# A helical minibinder against a macro domain-containing protein

The target, a macro domain-containing protein from Eubacteriales: MNIREEQKDLFVVPQGYYLAHCISGDYALGAGIAKQFVDVYNMRYKLHSQYPIPDGEKYAHVGKAILVDNVFNLVTKPRCFQKPTYETLYDALVDMRDYCEEYDIVKIAMPRIGCGLDRLEWDKVYDMLETVFYTTDIEILICTL

The starting 75-residue binder: MLTRRQKRLRRARREAAFIEENLDNPVRLDLLLADFFRLLASIGMEGAEELAERANREEALREGIRWVREEERRA

Predicted structure:
């Protein structure tokens, strides 16, 4: 496992990287970096099309990683107006790790997830990333502005 | 190429070593407890779910570590 941080635009990382970011289970993607995923990947449409929210439910399962194209959408809160917890972020990260191990994905790039608008502390999120990914051969690139 | 079980056993061995390095870190142990025993159940440890629910977290984790090392010797 290797975690490094670079001043780099997440949307121009080299080929071979899968991307990760946090979303709400209602697929709003209306704020923060998620708007760029809508603009660049048409992500909101693809989430609804490929992983429709089941009839009778109001949001996708929290604590899951949903892969669309090369992008892991980490569902960390039910609806857009709510906030994630460290537990929901942890569950989503574990789900992403399990997928990566199953399908031999070894390079992930992401922003400082859970921070900023979601108000989690980066030091705690970083330690969580180490804890979840320490046992893997996965390279994690943290892209900052 | 590794089978699914071989990949899970490799991760279990690495996780056991990581847990041993972090026995004095309650925040990390809290995160690792359920994940570790879910993994061990998936590769054949009987009673893993009950062990994950024990009040003595460190004792439960040491038991899981012992199981992983025994399983590694058989592999």
């Amino acid at each position: 496992m290797n975690i490094r941080e670079e001043q780099k635009d997440l949307f121009v990382v080299p080929q071979g990287y899968y991307l990760a970011h946090c979303i709400s289970g209602d697929y709003a993607l209306g704020a923060g970096i998620a708007k760029q995923f809508v603009d660049v990947y048409n992500m909101r449409y693809k989430l609804h099309s490929q992983y429709p929210i089941p009839d009778g439910e109001k949001y996708a399962h929290v604590g899951k990683a949903i892969l669309v194209d090369n992008v892991f959408n980490l569902v960390t809160k039910p609806r857009c107006f709510q906030k994630p917890t460290y537990e929901t972020l942890y569950d989503a990260l574990v789900d992403m790790r399990d997928y990566c191990e199953e399908y031999d994905i070894v390079k992930i790039a992401m922003p400082r997830i859970g921070c900023g608008l979601d108000r989690l502390e980066w030091d705690k999120v970083y330690d969580m990333l180490e804890t979840v990914f320490y046992t893997t051969d996965i390279e994690i690139l943290i892209c900052t502005l | 190429m590794l089978t699914r079980r071989q990949k899970r056993l490799r991760r279990a061995r690495r996780e056991a070593a990581f847990i041993e390095e972090n026995l004095d870190n309650p925040v990390r142990l809290d995160l690792l407890l359920a994940d570790f025993f879910r993994l061990l159940a998936s590769i054949g440890m009987e009673g893993a779910e009950e062990l994950a629910e024990r009040a003595n977290r460190e004792e439960a984790l040491r038991e899981g570590i012992r199981w992983v090392r025994e399983e590694e010797r058989r592999a």

The binder's first two helices lie against a helical face of the target and its neighboring loops. The site includes acidic residues (D98, E101, E102, D104, D127, E130, D137), basic R97, and uncharged Y90, V94, T131, Y134 and T135. Residues named here with numbers of 90 or above are the target's; the rest are the binder's. All structures and outcomes are computed, and none has been confirmed by experiment.

## Helix 2 and its neighbors on helix 1

Does R4Y+R28E+L31F improve predicted binding? No, it makes it much worse, and no reliable complex emerges. R4 loses the charge that pairs with target E102, and L31 grows bulkier beside Y90. R28, which forms salt bridges with D127 and E130, becomes an acid that probably repels them.

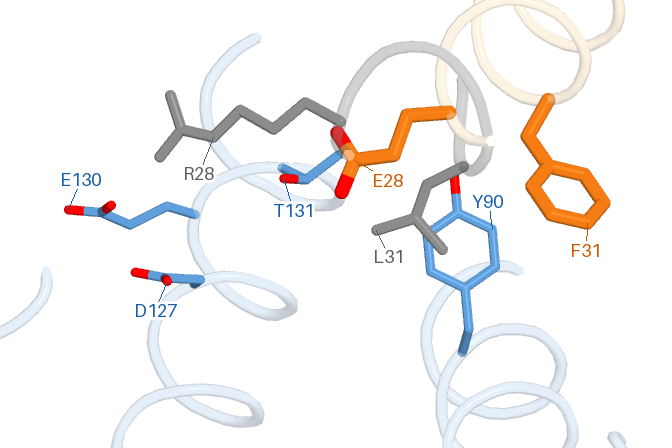
R28E and L31F near target Y90, D127, E130 and T131, with old side chains gray, new ones orange and target residues blue. These views use one predicted model apiece and draw its polar contacts as dashes; the text counts only contacts that most of the models share.

Would you expect E21F+R28S to loosen the binder's hold? Yes, the modelled hold loosens greatly, leaving the placement uncertain. E21 only grazes target Y134, while serine is too short and too neutral to take over R28's salt bridges.

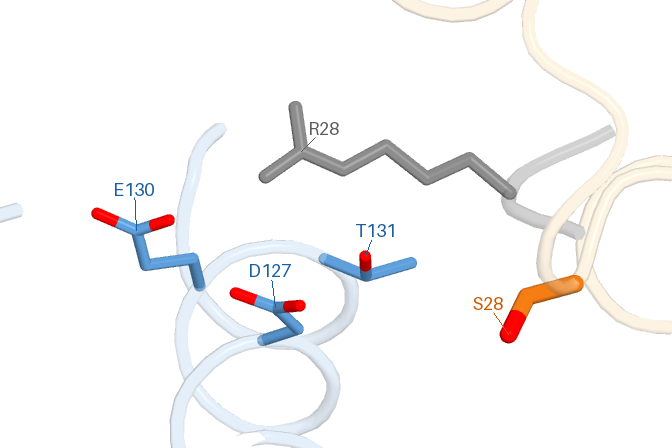
R28S beside target D127, E130 and T131.

Is the binder improved by R4H+R28F? It appears not; predicted binding worsens sharply, with no dependable arrangement. Histidine is mostly uncharged, and phenylalanine offers neither charge nor R28's hydrogen bond to target T131, so both acidic patches probably lose a partner.

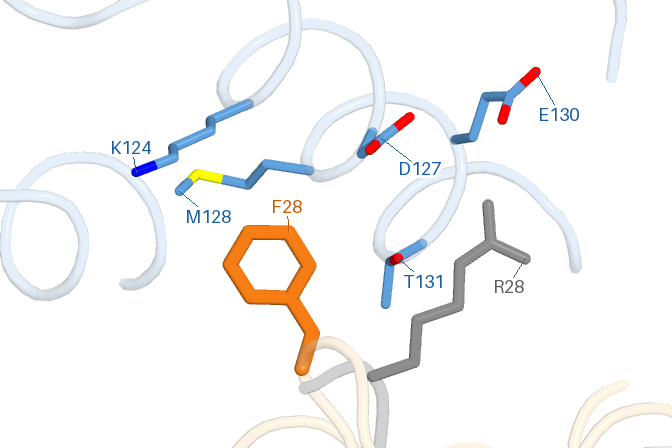
R28F among target K124, D127, M128, E130 and T131.

Would R11K+F18Q disrupt binding? Yes, severely in the prediction, which settles on no clear complex. Lysine keeps the charge R11 offers target D98, but has less reach. Glutamine removes the ring lying against T131 and Y134. Either could be responsible.

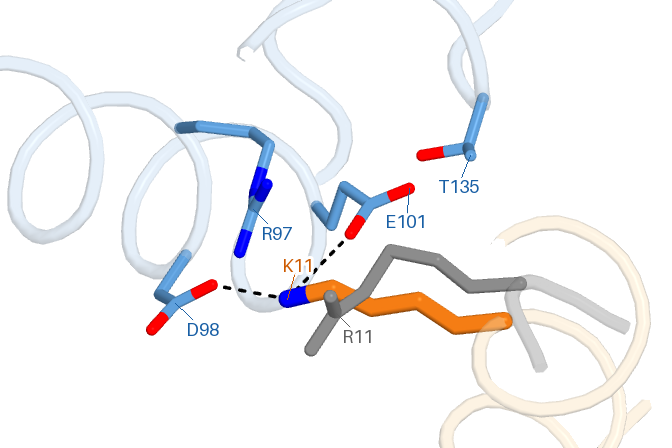
R11K near target R97, D98, E101 and T135.

Does R28D+L31W improve predicted binding? No, it becomes far worse, and the binder finds no convincing position. Aspartate brings negative charge toward target D127 and E130, and tryptophan may crowd the space leucine fills between Y90 and T131.

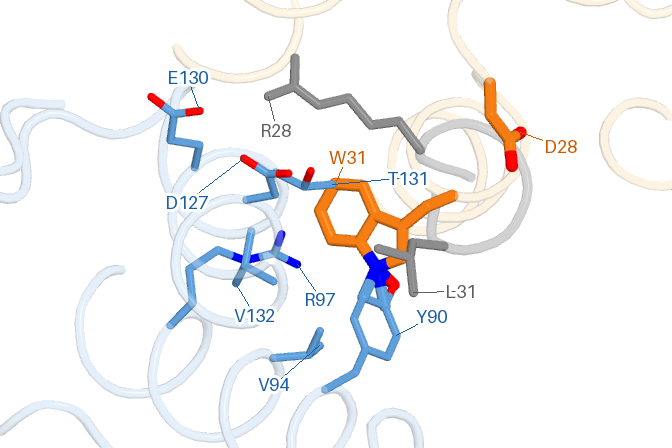
L31W and R28D near target Y90, V94, R97, D127, E130 and T131.

## The rim and the surroundings of target R97

Would you expect E21M+L51V to loosen the hold? No, it is predicted to tighten, and this variant becomes the working design. M21 brushes target Y134 just as glutamate did, and position 51, on helix 3, makes no lasting target contact. Elsewhere, R11 now rests against R97 and E15 forms a salt bridge with it. The replaced residues' own contacts do not explain the gain.

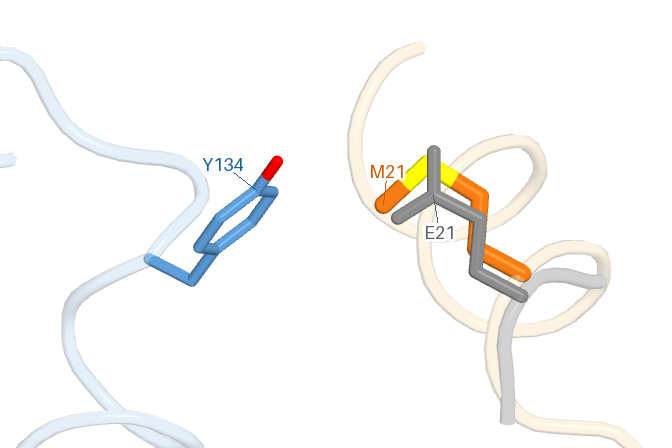
E21M beside target Y134.

Would K7R+E15R+R28K disrupt binding? Yes, the computed loss is large, and the complex is unresolved. K7, paired with target D104, and R28 both stay positive but change shape. E15R turns a partner of R97 into a like charge, a plausible source of repulsion.

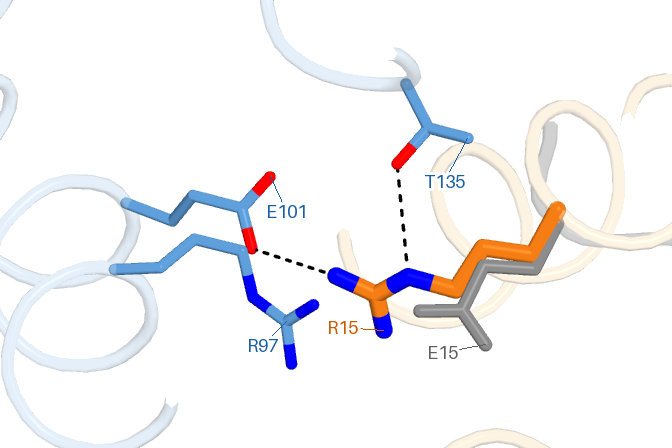
E15R near target R97, E101 and T135.

Does E15L+M21A+E53K improve predicted binding? No, it falls steeply, with no trustworthy placement. Leucine cannot keep E15's salt bridge to target R97, alanine shortens the side chain near Y134, and E53K reverses a charge away from the interface. Their effects cannot be separated.

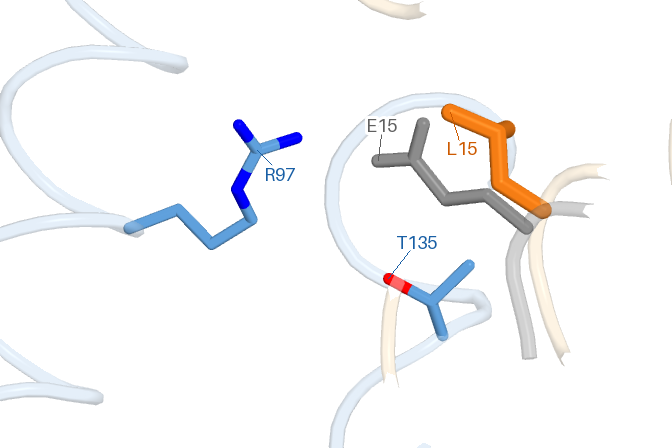
E15L beside target R97 and T135.

Is the binder improved by E15D+R28I+D35L? It appears not; modelled binding is much poorer and the docking uncertain. Both acids paired with target R97 change, E15 becoming shorter and D35 nonpolar, while isoleucine removes R28's charge. Charge pairing probably suffers on both helices.

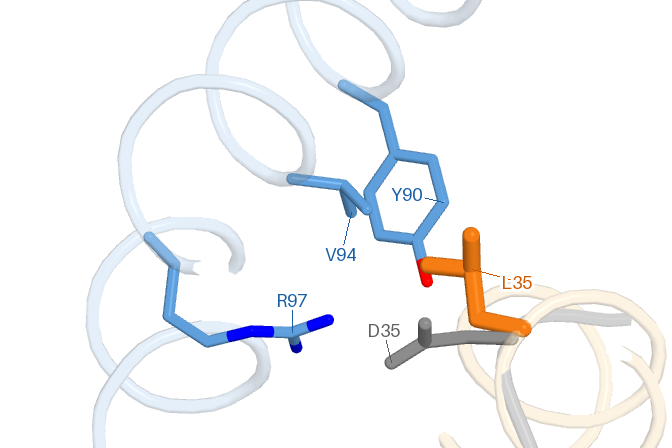
D35L near target Y90, V94 and R97, with the variant laid onto the earlier design's pose.

Would R28A+R38W disrupt binding? Yes, heavily in the prediction, which yields no credible complex. R38 makes only glancing contact with target V94 in the working design, and tryptophan adds bulk there. Alanine strips away R28's links to D127, E130 and T131, a likelier cause given the earlier variants.

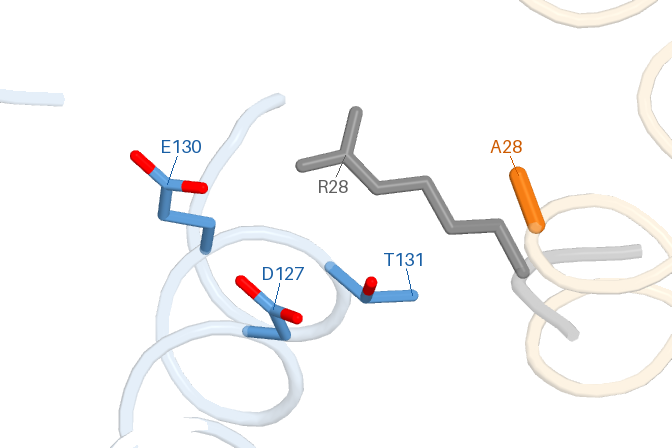
R28A beside target D127, E130 and T131.

## The side facing target Y90 and V94

Does E15Q+L31M improve predicted binding? Yes, and both replacements enter the working design. M31 keeps leucine's backbone hydrogen bond to target Y90 and its packing on Y90 and T131, and also reaches M128. Q15 still lies against T135 but gives up the salt bridge to R97, and R11 loses its packing on R97. The flexible methionine may compensate, though neither replacement is tested alone.

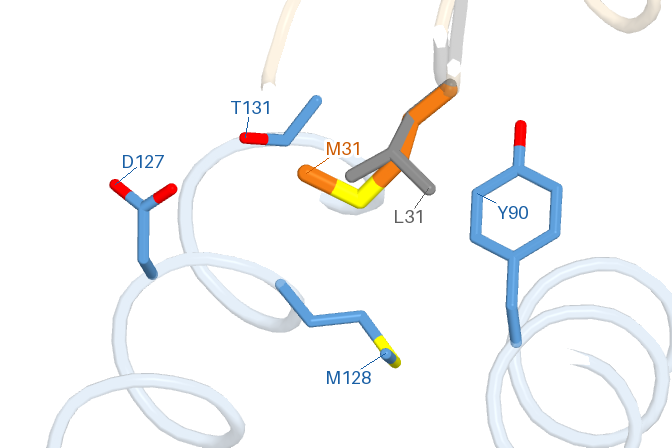
L31M among target Y90, D127, M128 and T131.

Would you expect R38K+L39N to loosen the hold? No, the computed hold tightens, and the pair is carried forward. K38 loses arginine's faint touch on target V94, and position 39 has no persistent target contact before or after. R11 settles back against R97, so any benefit seems indirect.

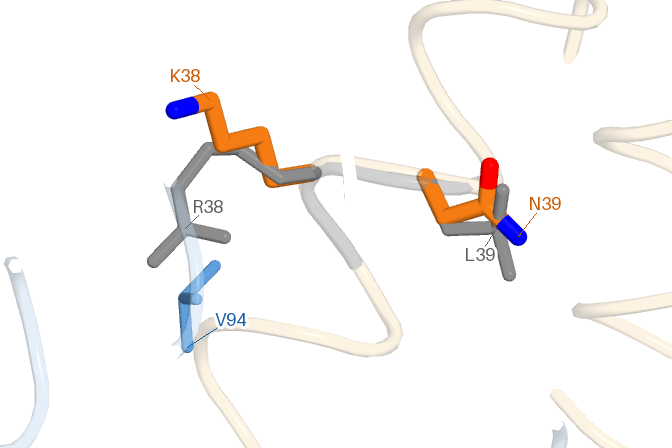
R38K and L39N near target V94.

Is the binder improved by R28D+M31F+D35E? It appears not; predicted binding drops greatly. D28 falls out of contact, abandoning target D127 and E130. F31 retains packing on Y90 and T131 but loses M128 and the backbone hydrogen bond. E35 hydrogen-bonds to Y90 instead of pairing with R97. The R11 contact with R97 and the L32 contact with T131 also disappear, suggesting a wider shift.

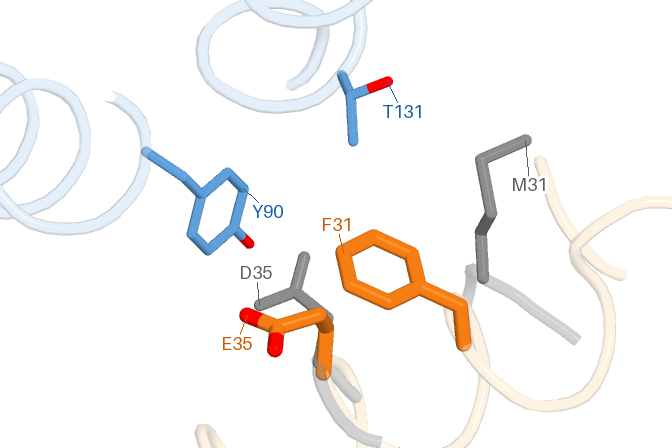
M31F and D35E near target Y90 and T131, with the old binder laid onto the new pose.

## Around target T131, Y134 and T135

Would Q15R+F18M disrupt binding? Yes, drastically in the model, leaving no well-defined complex. Q15 lies against target T135, and arginine there again puts positive charge near R97. Methionine replaces the flat ring that sits on T131 and Y134 with a flexible chain, which may fit less snugly.

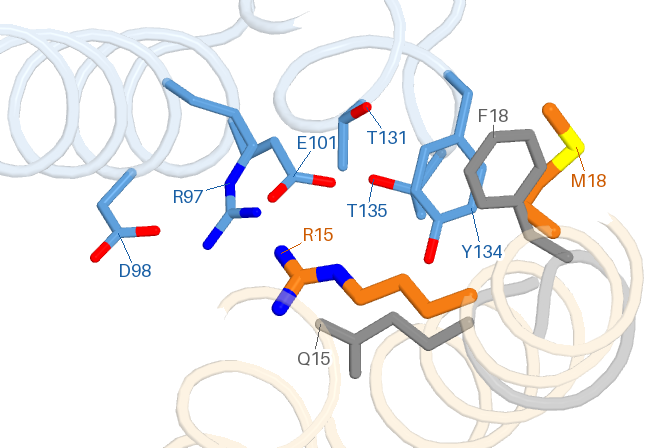
Q15R and F18M near target R97, D98, E101, T131, Y134 and T135.

Does Q15L+R28K+M31L improve predicted binding? No, it makes it far worse. L15 still rests on target T135, while L31 keeps only its packing on Y90. K28 pairs with D127 but not E130, suggesting that lysine's single amino group cannot span the acids as arginine's broad tip does.

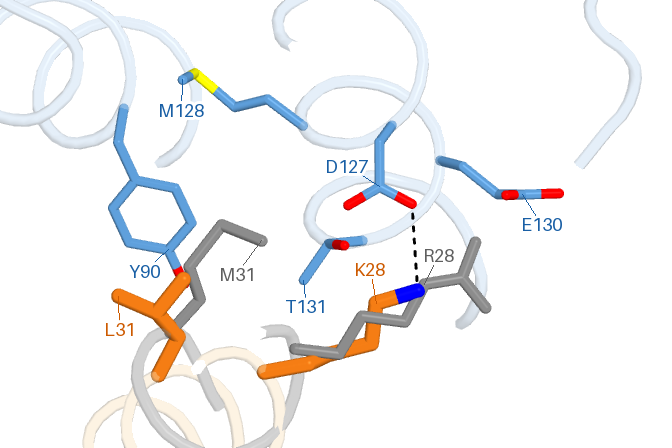
R28K and M31L near target Y90, D127, M128, E130 and T131.

Would you expect R14A+F18Y to loosen the hold? Yes, the predicted hold is much weaker. A14 still touches target T135, but loses arginine's hydrogen bond to that residue's backbone and the salt bridge to D137. Y18 stays on Y134 but leaves T131. Both losses may contribute.

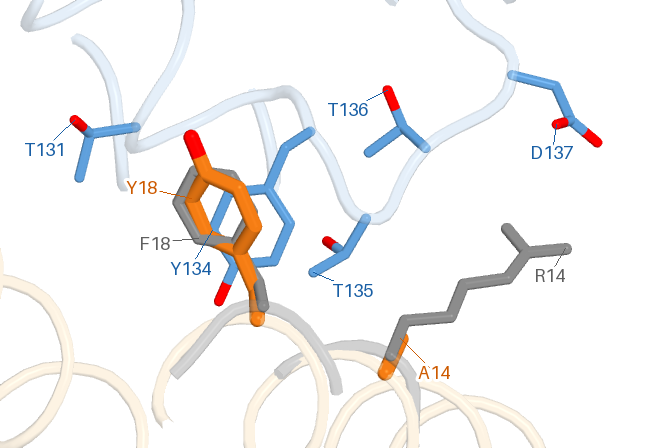
R14A and F18Y near target T131, Y134, T135, T136 and D137.

Is the binder improved by F18H+M31L+V51L? It appears so; predicted binding strengthens, and all three are kept. H18 preserves phenylalanine's packing on target T131 and Y134, and its smaller, more polar ring may suit them. L31 retains only its packing on Y90, and L51 remains off the interface. These contacts do not explain the gain, but methionine at 31 is evidently dispensable.

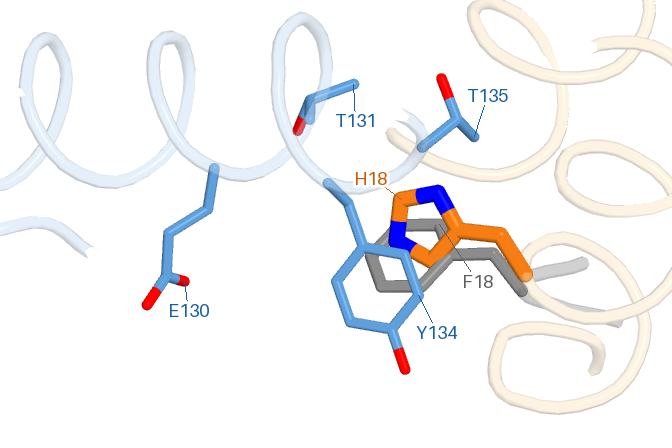
F18H among target E130, T131, Y134 and T135.

## What this target wants

That last variant is the best overall: MLTRRQKRLRRARRQAAHIEMNLDNPVRLDLLLADFFKNLASIGMEGAEELAERANREEALREGIRWVREEERRA

It differs from the start by E15Q+F18H+E21M+R38K+L39N and is predicted to bind far better, with a confidently modelled interface.

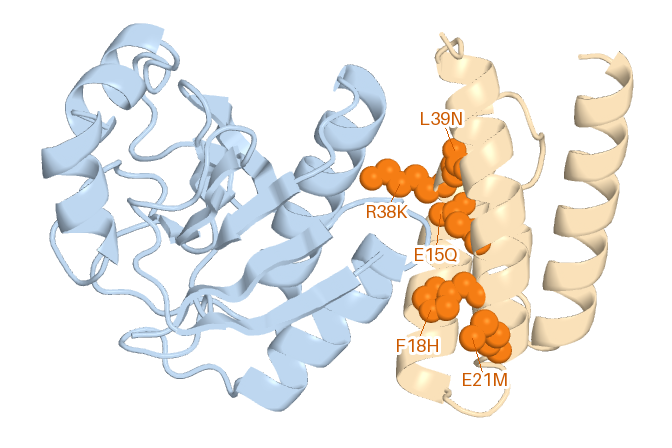
The final complex, with the target pale blue, the binder pale orange and side chains that differ from the start as orange spheres.

The predictions favor positive side chains facing the target's acids. Binder R4 meets E102, K7 meets D104, R11 meets D98 and E101, and R14 meets D137. The case is strongest for arginine at 28, spanning D127 and E130: every variant replacing it fares far worse, even with lysine, though each also carries other changes. Binder D35 supplies the opposite charge for target R97.

Between these charges, the predictions favor moderately sized packing groups: histidine or phenylalanine at 18 against target T131 and Y134, leucine or methionine at 31 against Y90, L32 against T131, and M21 against Y134. Glutamine or glutamate suits position 15. They argue against arginine at 15, large aromatics at 31, and losing R14, R28 or D35, with the caution that no replacement is tested on its own.